# Substitutions in an antibody Fv against a DUF2200 protein

The target was a bacterial DUF2200 domain-containing protein: MNARLFAMRFADLYPAYVNKAEGKGRTRDEVDTIIAYATGVSSEDLHALVEDPESSTTVGEFFDQATLPANAHLITGSVCGVKVQEVDDPTMKKIRILDELIDELAKGKAMEKILR

The starting Fv, numbered sequentially along each chain, was: VH: DVQLQESGPSLVKPSQTLSLTCSVTGDISAVPILSWIRKFPGNRLEYMGYVDEDGDSYYNPSLKSRISITRDTSKNQYYLDLNSVTTEDTATYYCANTFLDYWGQGTLVTVSA VL: DIVLTQSPATLSVTPGNSVSLSCRASQSVIAPRHWYQQKSHESPRLLIKALDKLESGIPSRFSGSGSGTDFTLSINSVETEDFGMYFCQQEDGDRLTFGGGTKLEIK

The two are predicted to dock like this:
């Protein structure tokens, strides 16, 4: 599972994070902060990637290179019926970790509690 | 530029295996993942699965173990096999590239006694 | 399993009027969302990818939007060539789900 997802442009996935958050009154800046925390990618590098219509960086490439935060083991929960802590594929696990944090943002959790 | 073309029988009897071929011409590097989609009478679309460049496959759980999607890189051909068909498998079958921006013309397969 | 419900099933419109086609996911997920058009005797055609990005060659009267479980295809000033079937589609990993379709027909 995952070959099509990993081949997708990250710039084509990114709007899904923002739209989920903005639909609940949270901001793009909060989303970008969470992505930077979860992946180790700076906000500047993130913006350069997602704002370039010619960007070819794939989801697989983006998350393969991602560095999880030191407290990543504290990030648990279920996204779409899948328990994050039980995901075996390392790259897919990073994706599901970010999904969980964005879901928490959309549910109204304070940033300091999201950014464990 | 890439072109995809489905081929195979238009009539299959119940309980038999439906076998289709997708032939890819032009820029074959534009199709690292080849997908199969079908459209039932009544206009419902169903994603069936894909085969990737390593020959690994993903299958829609609704098709369980009836489906096989494979490829032959020497011929630039991809194959769909659907076992134990019933009249409910009557549909137009399409192949498409990775992100479904290129589709074949489709081939109608009728399952009838 | 995620189900995409499109409404209405059929939408009758006089050319020149604007319409919106609705798609609702059964669960809130973070997933790219796409729209396809299929006219009689043609293969499906990708119109909008990643919620709101128009594919090359698609007229600007088409637009996509949405949040949460709800997303919408809007057609501003429907033209006669726009009649046909419209399908929403969602990705969740390698799982691809299509909506049941909306038929856009002349009133």
């Amino acid at each position: 599972m995952n070959a099509r997802l990993f081949a997708m442009r990250f710039a084509d996935l990114y709007p899904a994070y923002v739209n989920k958050a903005e639909g609940k009154g949270r901001t793009r800046d909060e989303v970008d902060t969470i992505i930077a925390y979860a992946t180790g990618v700076s906000s500047e590098d993130l913006h350069a990637l997602v704002e370039d219509p010619e960007s070819s960086t794939t989801v697989g490439e983006f998350f393969d290179q991602a560095t999880l935060p030191a407290n990543a083991h504290l990030i648990t929960g279920s996204v779409c019926g899948v328990k994050v802590q039980e995901v075996d594929d390392p790259t897919m696990k990073k994706i599901r970790i970010l999904d969980e944090l964005i879901d928490e943002l959309a549910k109204g959790k304070a940033m300091e509690k999201i950014l464990r | 530029d890439v072109q995809l073309q489905e081929s195979g029988p238009s009539l299959v009897k119940p309980s038999q295996t439906l076998s289709l071929t997708c032939s890819v011409t032009g820029d074959i590097s534009a199709v690292p993942i080849l997908s199969w989609i079908r459209k039932f009478p009544g206009n419902r679309l169903e994603y069936m699965g894909y085969v990737d460049e390593d020959g690994d496959s993903y299958y829609n759980p609704s098709l369980k173990s009836r489906i096989s999607i494979t490829r032959d890189t020497s011929k630039n051909q991809y194959y769909l096999d659907l076992n134990s068909v019933t009249t409910e498998d009557t549909a137009t079958y399409y192949c498409a590239n990775t992100f479904l921006d290129y589709w074949g013309q489709g081939t109608l397969v009728t399952v009838s006694a | 399993d995620i189900v995409l419900t499109q409404s209405p099933a059929t939408l009758s419109v006089t050319p020149g009027n604007s319409v919106s086609l609705s798609c609702r996911a059964s669960q809130s997920v973070i997933a790219p969302r796409h729209w396809y058009q299929q006219k009689s005797h043609e293969s499906p055609r990708l119109l909008i990818k990643a919620l709101d990005k128009l594919e090359s060659g698609i007229p600007s009267r088409f637009s996509g939007s949405g949040s949460g479980t709800d997303f919408t295809l809007s057609i501003n000033s429907v033209e006669t060539e726009d009649f046909g079937m419209y399908f929403c589609q969602q990705e969740d990993g390698d799982r691809l789900t299509f909506g049941g379709g909306t038929k856009l027909e002349i009133k």

All structures were predicted, and each effect came from comparing computed interfaces rather than from measurement.

## Mutant 1

With light-chain I to L at position 30 and D to S at position 94, the binder was predicted to hold the target far less firmly. I30 had packed against target A16, Y17, K20, D99 and I102, while D94 had hydrogen-bonded to the backbone of target R4 and L5. The mutant could not be placed reliably, and neither substitution could be blamed alone.

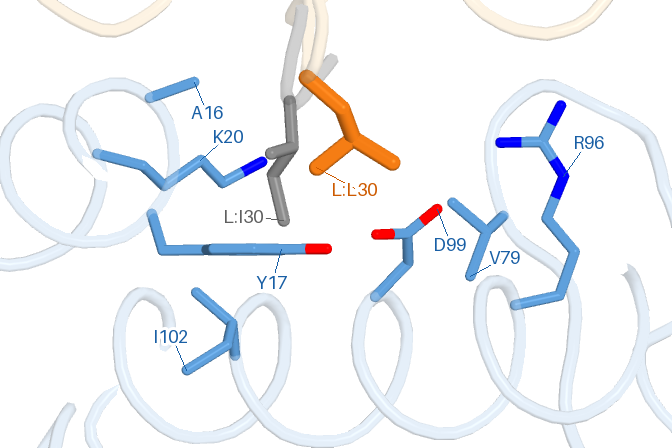
Light-chain I to L at position 30, overlaid on the earlier pose, with the old side chain gray, the new one orange, and target residues including Y17, K20 and I102 blue. Only one of the repeated predictions is pictured each time, with dashes for its possible hydrogen bonds; the text counts only contacts that most of the models share.

## Mutant 2

Carrying light-chain A to N at position 50 and D to T at position 92, the binder was predicted to bind far worse than the running best. A50 had rested against target D12, and D92 had formed a salt bridge with target R96, which neutral threonine could not reproduce. No dependable structure emerged to explain the loss.

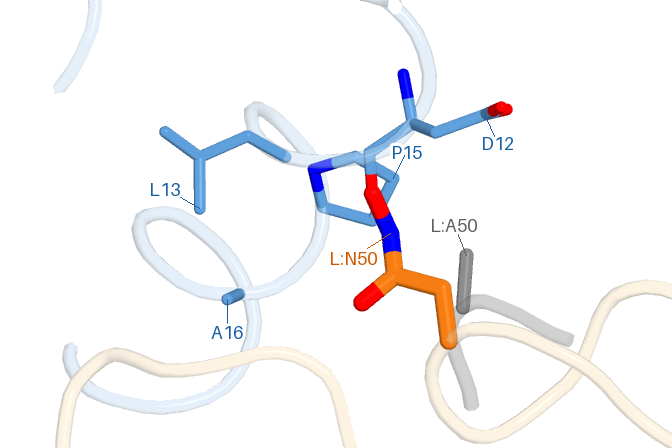
Light-chain A to N at position 50, near target D12, L13, P15 and A16.

## Mutant 3

For heavy-chain S to N at position 35 with light-chain K to L at position 53, predicted affinity went down. Either residue at position 35 only grazed target R4. Leucine, however, gave up the lysine's salt bridge to target D12 and its hydrogen bond to the target A11 backbone, making it the likelier cause.

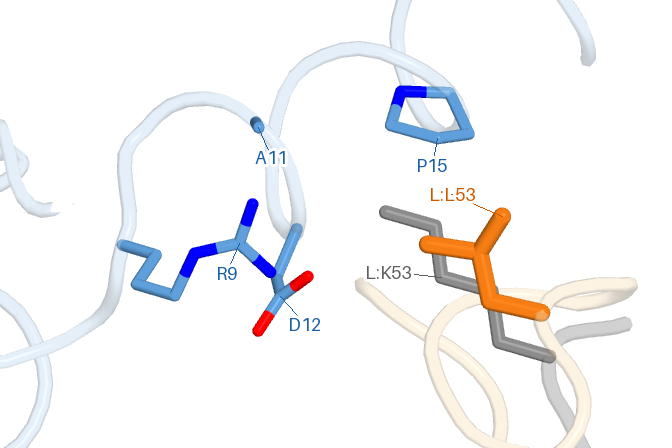
Light-chain K to L at position 53, near target R9, A11 and D12.

## Mutant 4

Benchmarked against the running best, heavy-chain I to R at position 33 with light-chain D to S at position 92 ranked far lower for predicted binding. No trustworthy pose was obtained. Arginine brought positive charge where isoleucine had packed against target A3 and R4, and serine removed the charge paired with target R96. Either could have contributed.

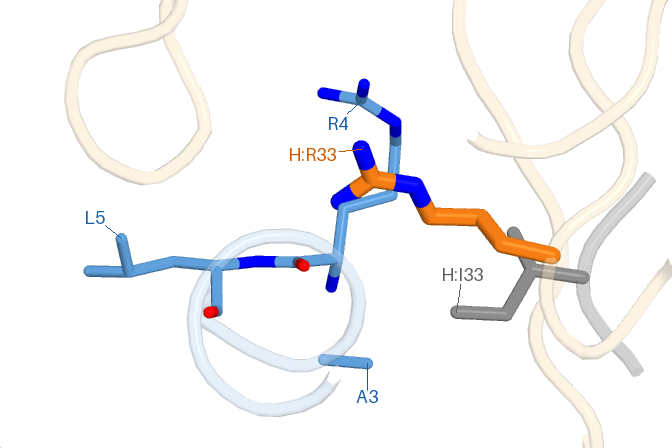
Heavy-chain I to R at position 33, overlaid on the earlier pose beside target A3, R4 and L5.

## Mutant 5

Heavy-chain Y to R at position 50 greatly weakened predicted binding. The tyrosine had lain against target A3 and R4 and hydrogen-bonded to the A3 backbone. The mutant's placement was uncertain, but a cation was plausibly a poor replacement for an aromatic ring beside the target's arginine.

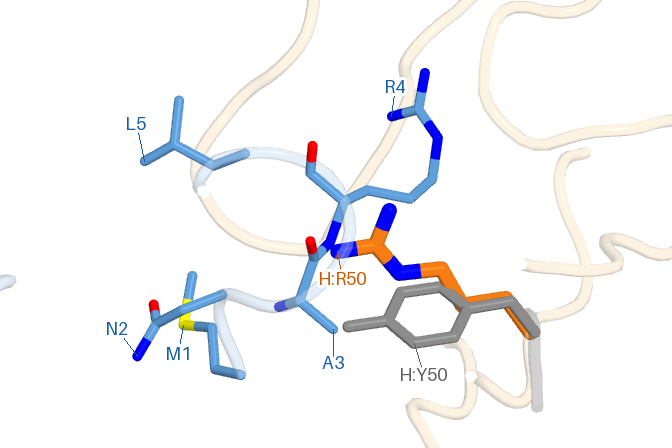
Heavy-chain Y to R at position 50, overlaid on the earlier pose beside target M1 through L5.

## Mutant 6

With light-chain G to Y at position 93, the binder was predicted to hold the target more firmly. Glycine had only brushed target L5. Tyrosine packed against target L5, M92 and R96 and hydrogen-bonded to R96 and D99, apparently covering unused surface with its ring while reaching polar partners. Heavy-chain Y50 also gained a hydrogen bond to the target R4 backbone. This mutant became the running best.

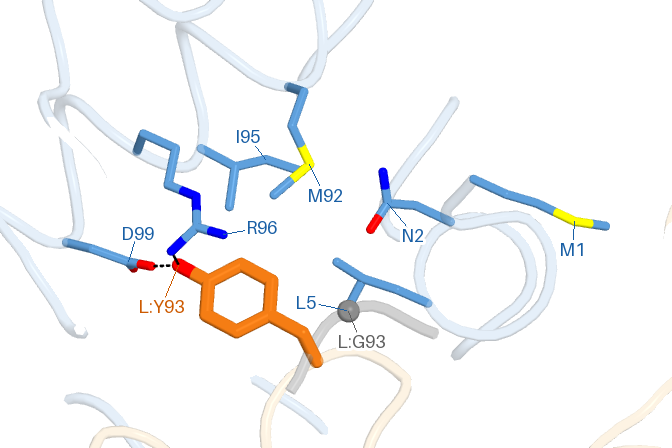
Light-chain G to Y at position 93, among target L5, M92, R96 and D99.

## Mutant 7

Carrying light-chain E to D at position 91 and D to Y at position 92, the binder was predicted to bind better than the running best. Position 91 kept its salt bridge to target R4. D92 by now only skimmed target C80, whereas Y92 packed against it and hydrogen-bonded to target R96. Light-chain Y93 lost its own bond to R96 but reached target I95. The added packing may have outweighed the contacts lost, and both substitutions were carried forward.

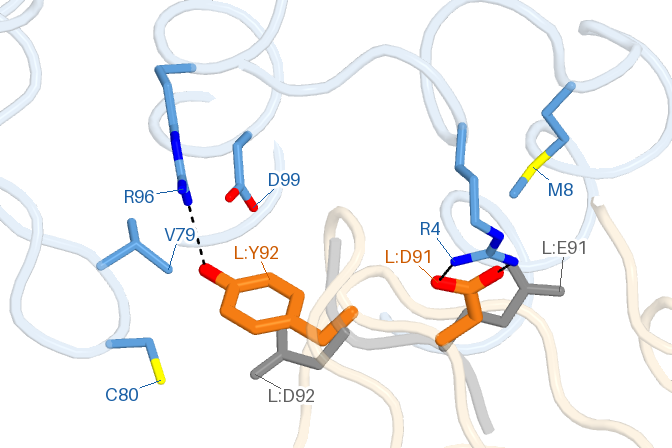
Light-chain E to D at position 91 and D to Y at position 92, near target R4, C80 and R96.

## Mutant 8

For light-chain D to E at position 91, predicted affinity stayed about the same. Both acids paired with target R4, and glutamate also touched target M8. This reversal suggested that Y92 had supplied the preceding gain, although its hydrogen bond to target R96 disappeared here at no evident cost. The running best kept D91.

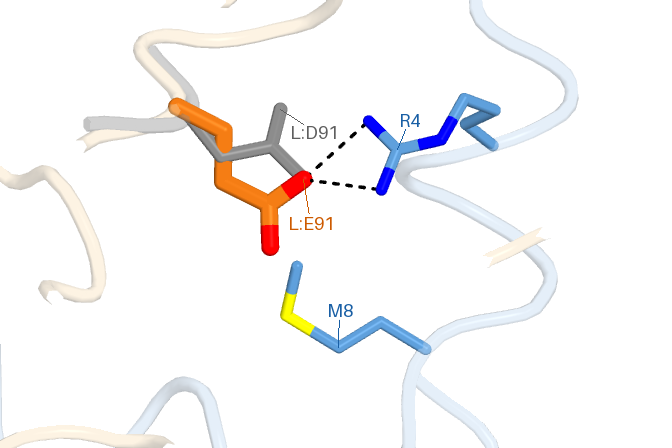
Light-chain D to E at position 91, beside target R4 and M8.

## Mutant 9

Against the running best, light-chain I to F at position 30 ranked far lower for predicted binding. Phenylalanine retained target Y17, K20 and I102, lost A16, and reached V79, D99 and D103. Touching more residues did not mean fitting better: the rigid ring was perhaps too bulky for a site that suited branched isoleucine.

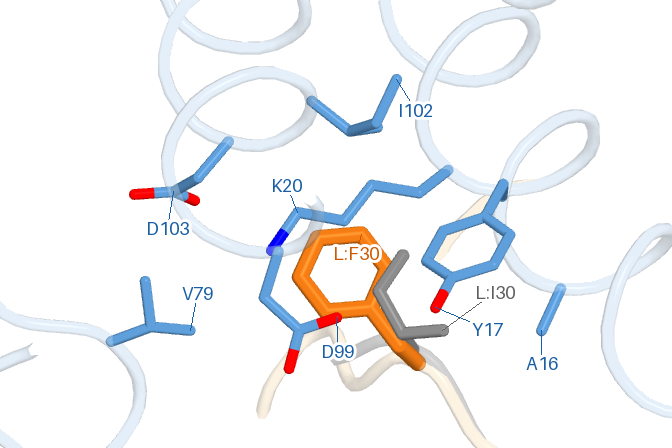
Light-chain I to F at position 30, among target A16, Y17, K20, V79 and I102.

## Mutant 10

Light-chain R to Y at position 33 left predicted binding essentially unchanged. Neither side chain made a lasting contact with the target, which probably explained why removing a charge mattered so little. The substitution was not kept.

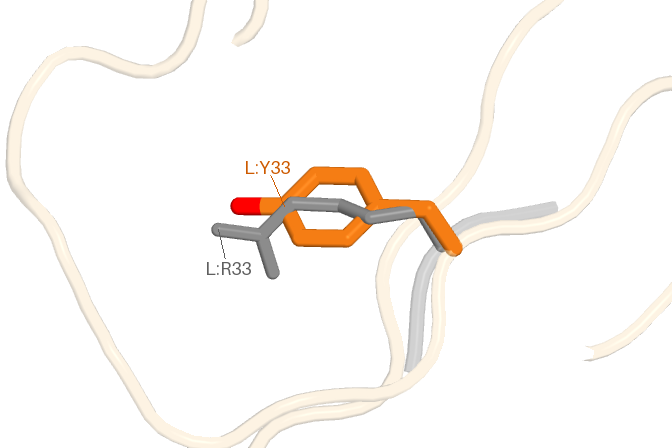
Light-chain R to Y at position 33, with no target residue close enough to show.

## Mutant 11

With heavy-chain T to Q at position 98, the binder was predicted to hold the target far less firmly. The backbone at this position still hydrogen-bonded to target R4, but neighboring heavy-chain F99 lost its packing against that arginine. The short, branched threonine may have supported the loop shape that positioned F99.

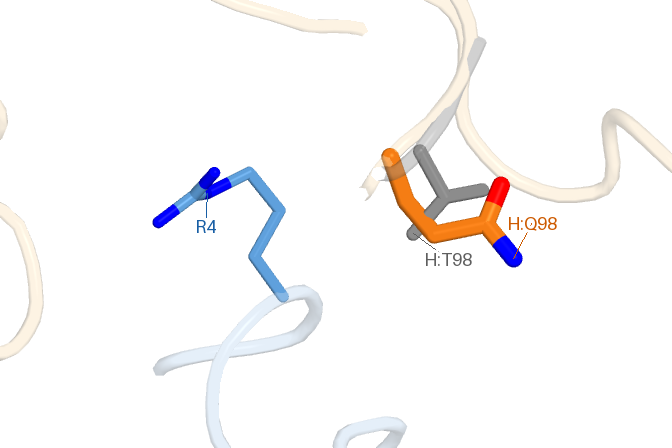
Heavy-chain T to Q at position 98, beside target R4.

## Mutant 12

Carrying light-chain A to P at position 31, the binder was predicted to bind far worse than the running best. Both residues scarcely met target A16. Elsewhere, light-chain G68 lost a backbone hydrogen bond with target N19, light-chain L51 came against N19, and heavy-chain F99 lost its packing on target R4. Proline's constrained backbone may have shifted how the Fv sat.

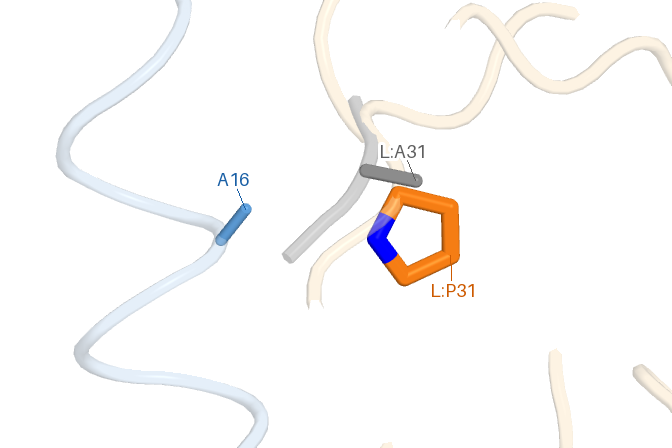
Light-chain A to P at position 31, beside target A16.

## Mutant 13

For light-chain V to D at position 29 with A to N at position 50, predicted affinity fell steeply. Aspartate largely lost valine's nonpolar contact with target C80. N50 gained a hydrogen bond to target D12, but light-chain K53 lost its links to target D12 and A11. Asparagine may have displaced a better partner, although it was never tested alone.

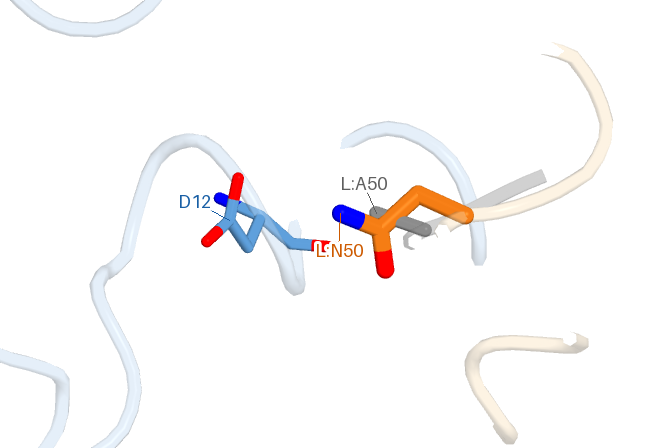
Light-chain A to N at position 50, beside target D12.

## Mutant 14

Benchmarked against the running best, light-chain Y to D at position 92 with Y to W at position 93 ranked lower for predicted binding. D92 kept neither of tyrosine's contacts with target C80 and R96. W93 still packed against target L5, M92 and R96, and its backbone bonded to target N2, but it lost target I95 and D99. Losses at either position could have accounted for the decline.

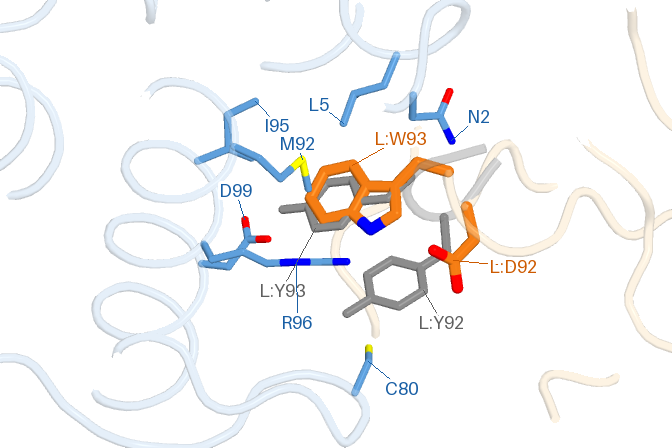
Light-chain Y to D at position 92 and Y to W at position 93, near target L5, C80, R96 and D99.

## Mutant 15

Light-chain S to N at position 28 with L to V at position 96 strengthened predicted binding. N28 preserved serine's backbone hydrogen bond to target K20, added a bond to the K20 backbone, and packed against that lysine. The smaller V96 drew back from target R4, while light-chain I30 and D91 gained packing on target D99 and M8, respectively. The amide's longer reach was a plausible cause, but valine may also have eased crowding. Both substitutions entered the running best.

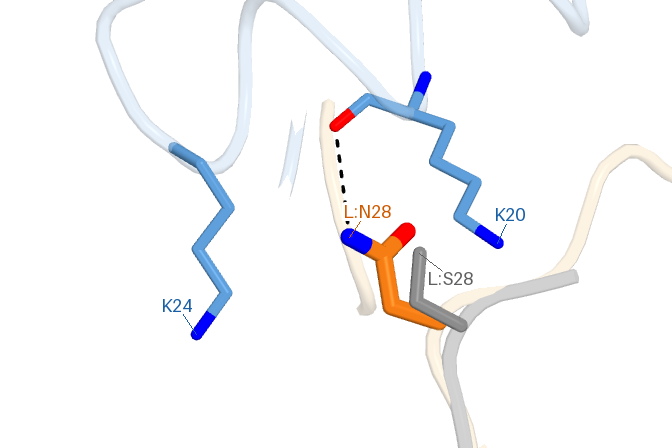
Light-chain S to N at position 28, near target K20 and K24.

## Mutant 16

With light-chain N to S at position 28 and Y to G at position 93, the binder was predicted to hold the target less firmly. Serine retained only its backbone bond to target K20. Glycine surrendered the packing against target L5, M92, I95 and R96 and the bond to D99. The result agreed with the earlier gains without separating the two positions.

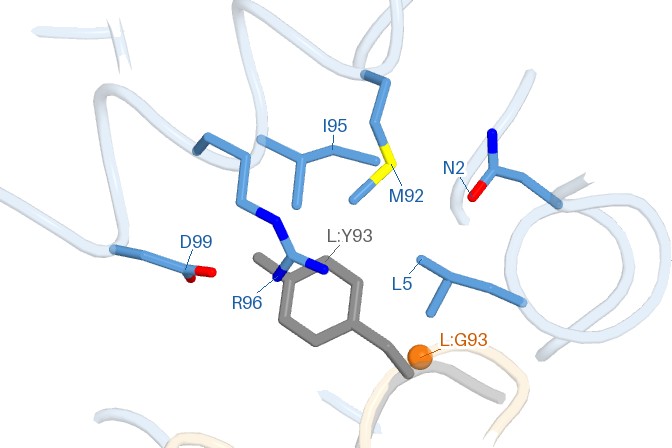
Light-chain Y to G at position 93, among target L5, M92, I95, R96 and D99.

## Mutant 17

Carrying light-chain V to E at position 29 and V to W at position 96, the binder was predicted to bind far worse than the running best. Position 29 stayed at the fringe of target K20 and C80. W96 packed against target R4 while heavy-chain F99 lost that contact, suggesting competition for space. Light-chain N28 also lost its bond to the target K20 backbone, so a disturbance from adjacent E29 remained possible.

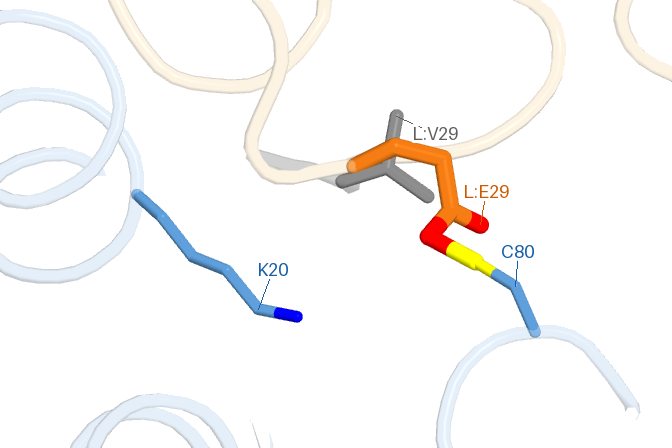
Light-chain V to E at position 29, near target K20 and C80.

## What the predictions favored

Mutant 15 was the best design overall, with far better predicted binding than the start and a confidently modelled interface. It carried light-chain N28, D91, Y92, Y93 and V96: VH: DVQLQESGPSLVKPSQTLSLTCSVTGDISAVPILSWIRKFPGNRLEYMGYVDEDGDSYYNPSLKSRISITRDTSKNQYYLDLNSVTTEDTATYYCANTFLDYWGQGTLVTVSA VL: DIVLTQSPATLSVTPGNSVSLSCRASQNVIAPRHWYQQKSHESPRLLIKALDKLESGIPSRFSGSGSGTDFTLSINSVETEDFGMYFCQQDYYDRVTFGGGTKLEIK

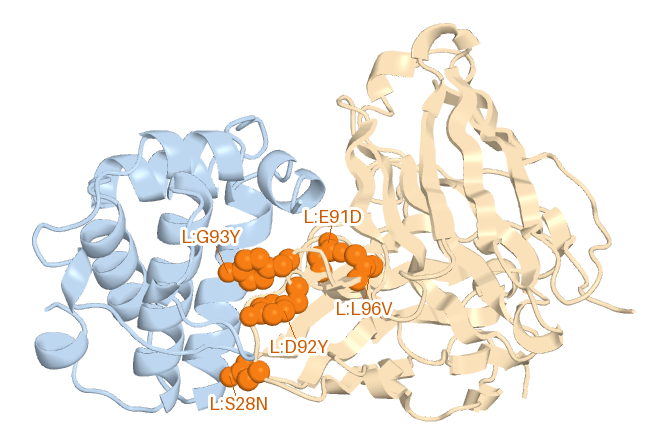
The final complex, with the target pale blue, the binder pale orange, and side chains that differ from the start as orange spheres.

Around target A3 and R4, the predictions favored nonpolar and aromatic packing from heavy-chain I33, Y50 and F99, supported by heavy-chain T98 and either acid at light-chain position 91. On the light chain, they favored isoleucine at position 30 against target Y17 and I102, tyrosine at 93 spanning target L5 and the M92 to D99 helical face, and probably tyrosine at 92 against target C80. Paired substitutions gave less direct support to light-chain asparagine at 28 beside target K20, lysine at 53 beside target D12, and a compact residue at 96.

The predictions argued against arginine at heavy-chain position 50, glutamine at heavy-chain 98, phenylalanine at light-chain 30 and proline at light-chain 31. Arginine at heavy-chain 33, acids at light-chain 29, asparagine at light-chain 50 and tryptophan at light-chain 96 were also suspect, though tested only in pairs. Added bulk appeared most useful where it reached uncovered target surface and left the packing around target R4 largely intact.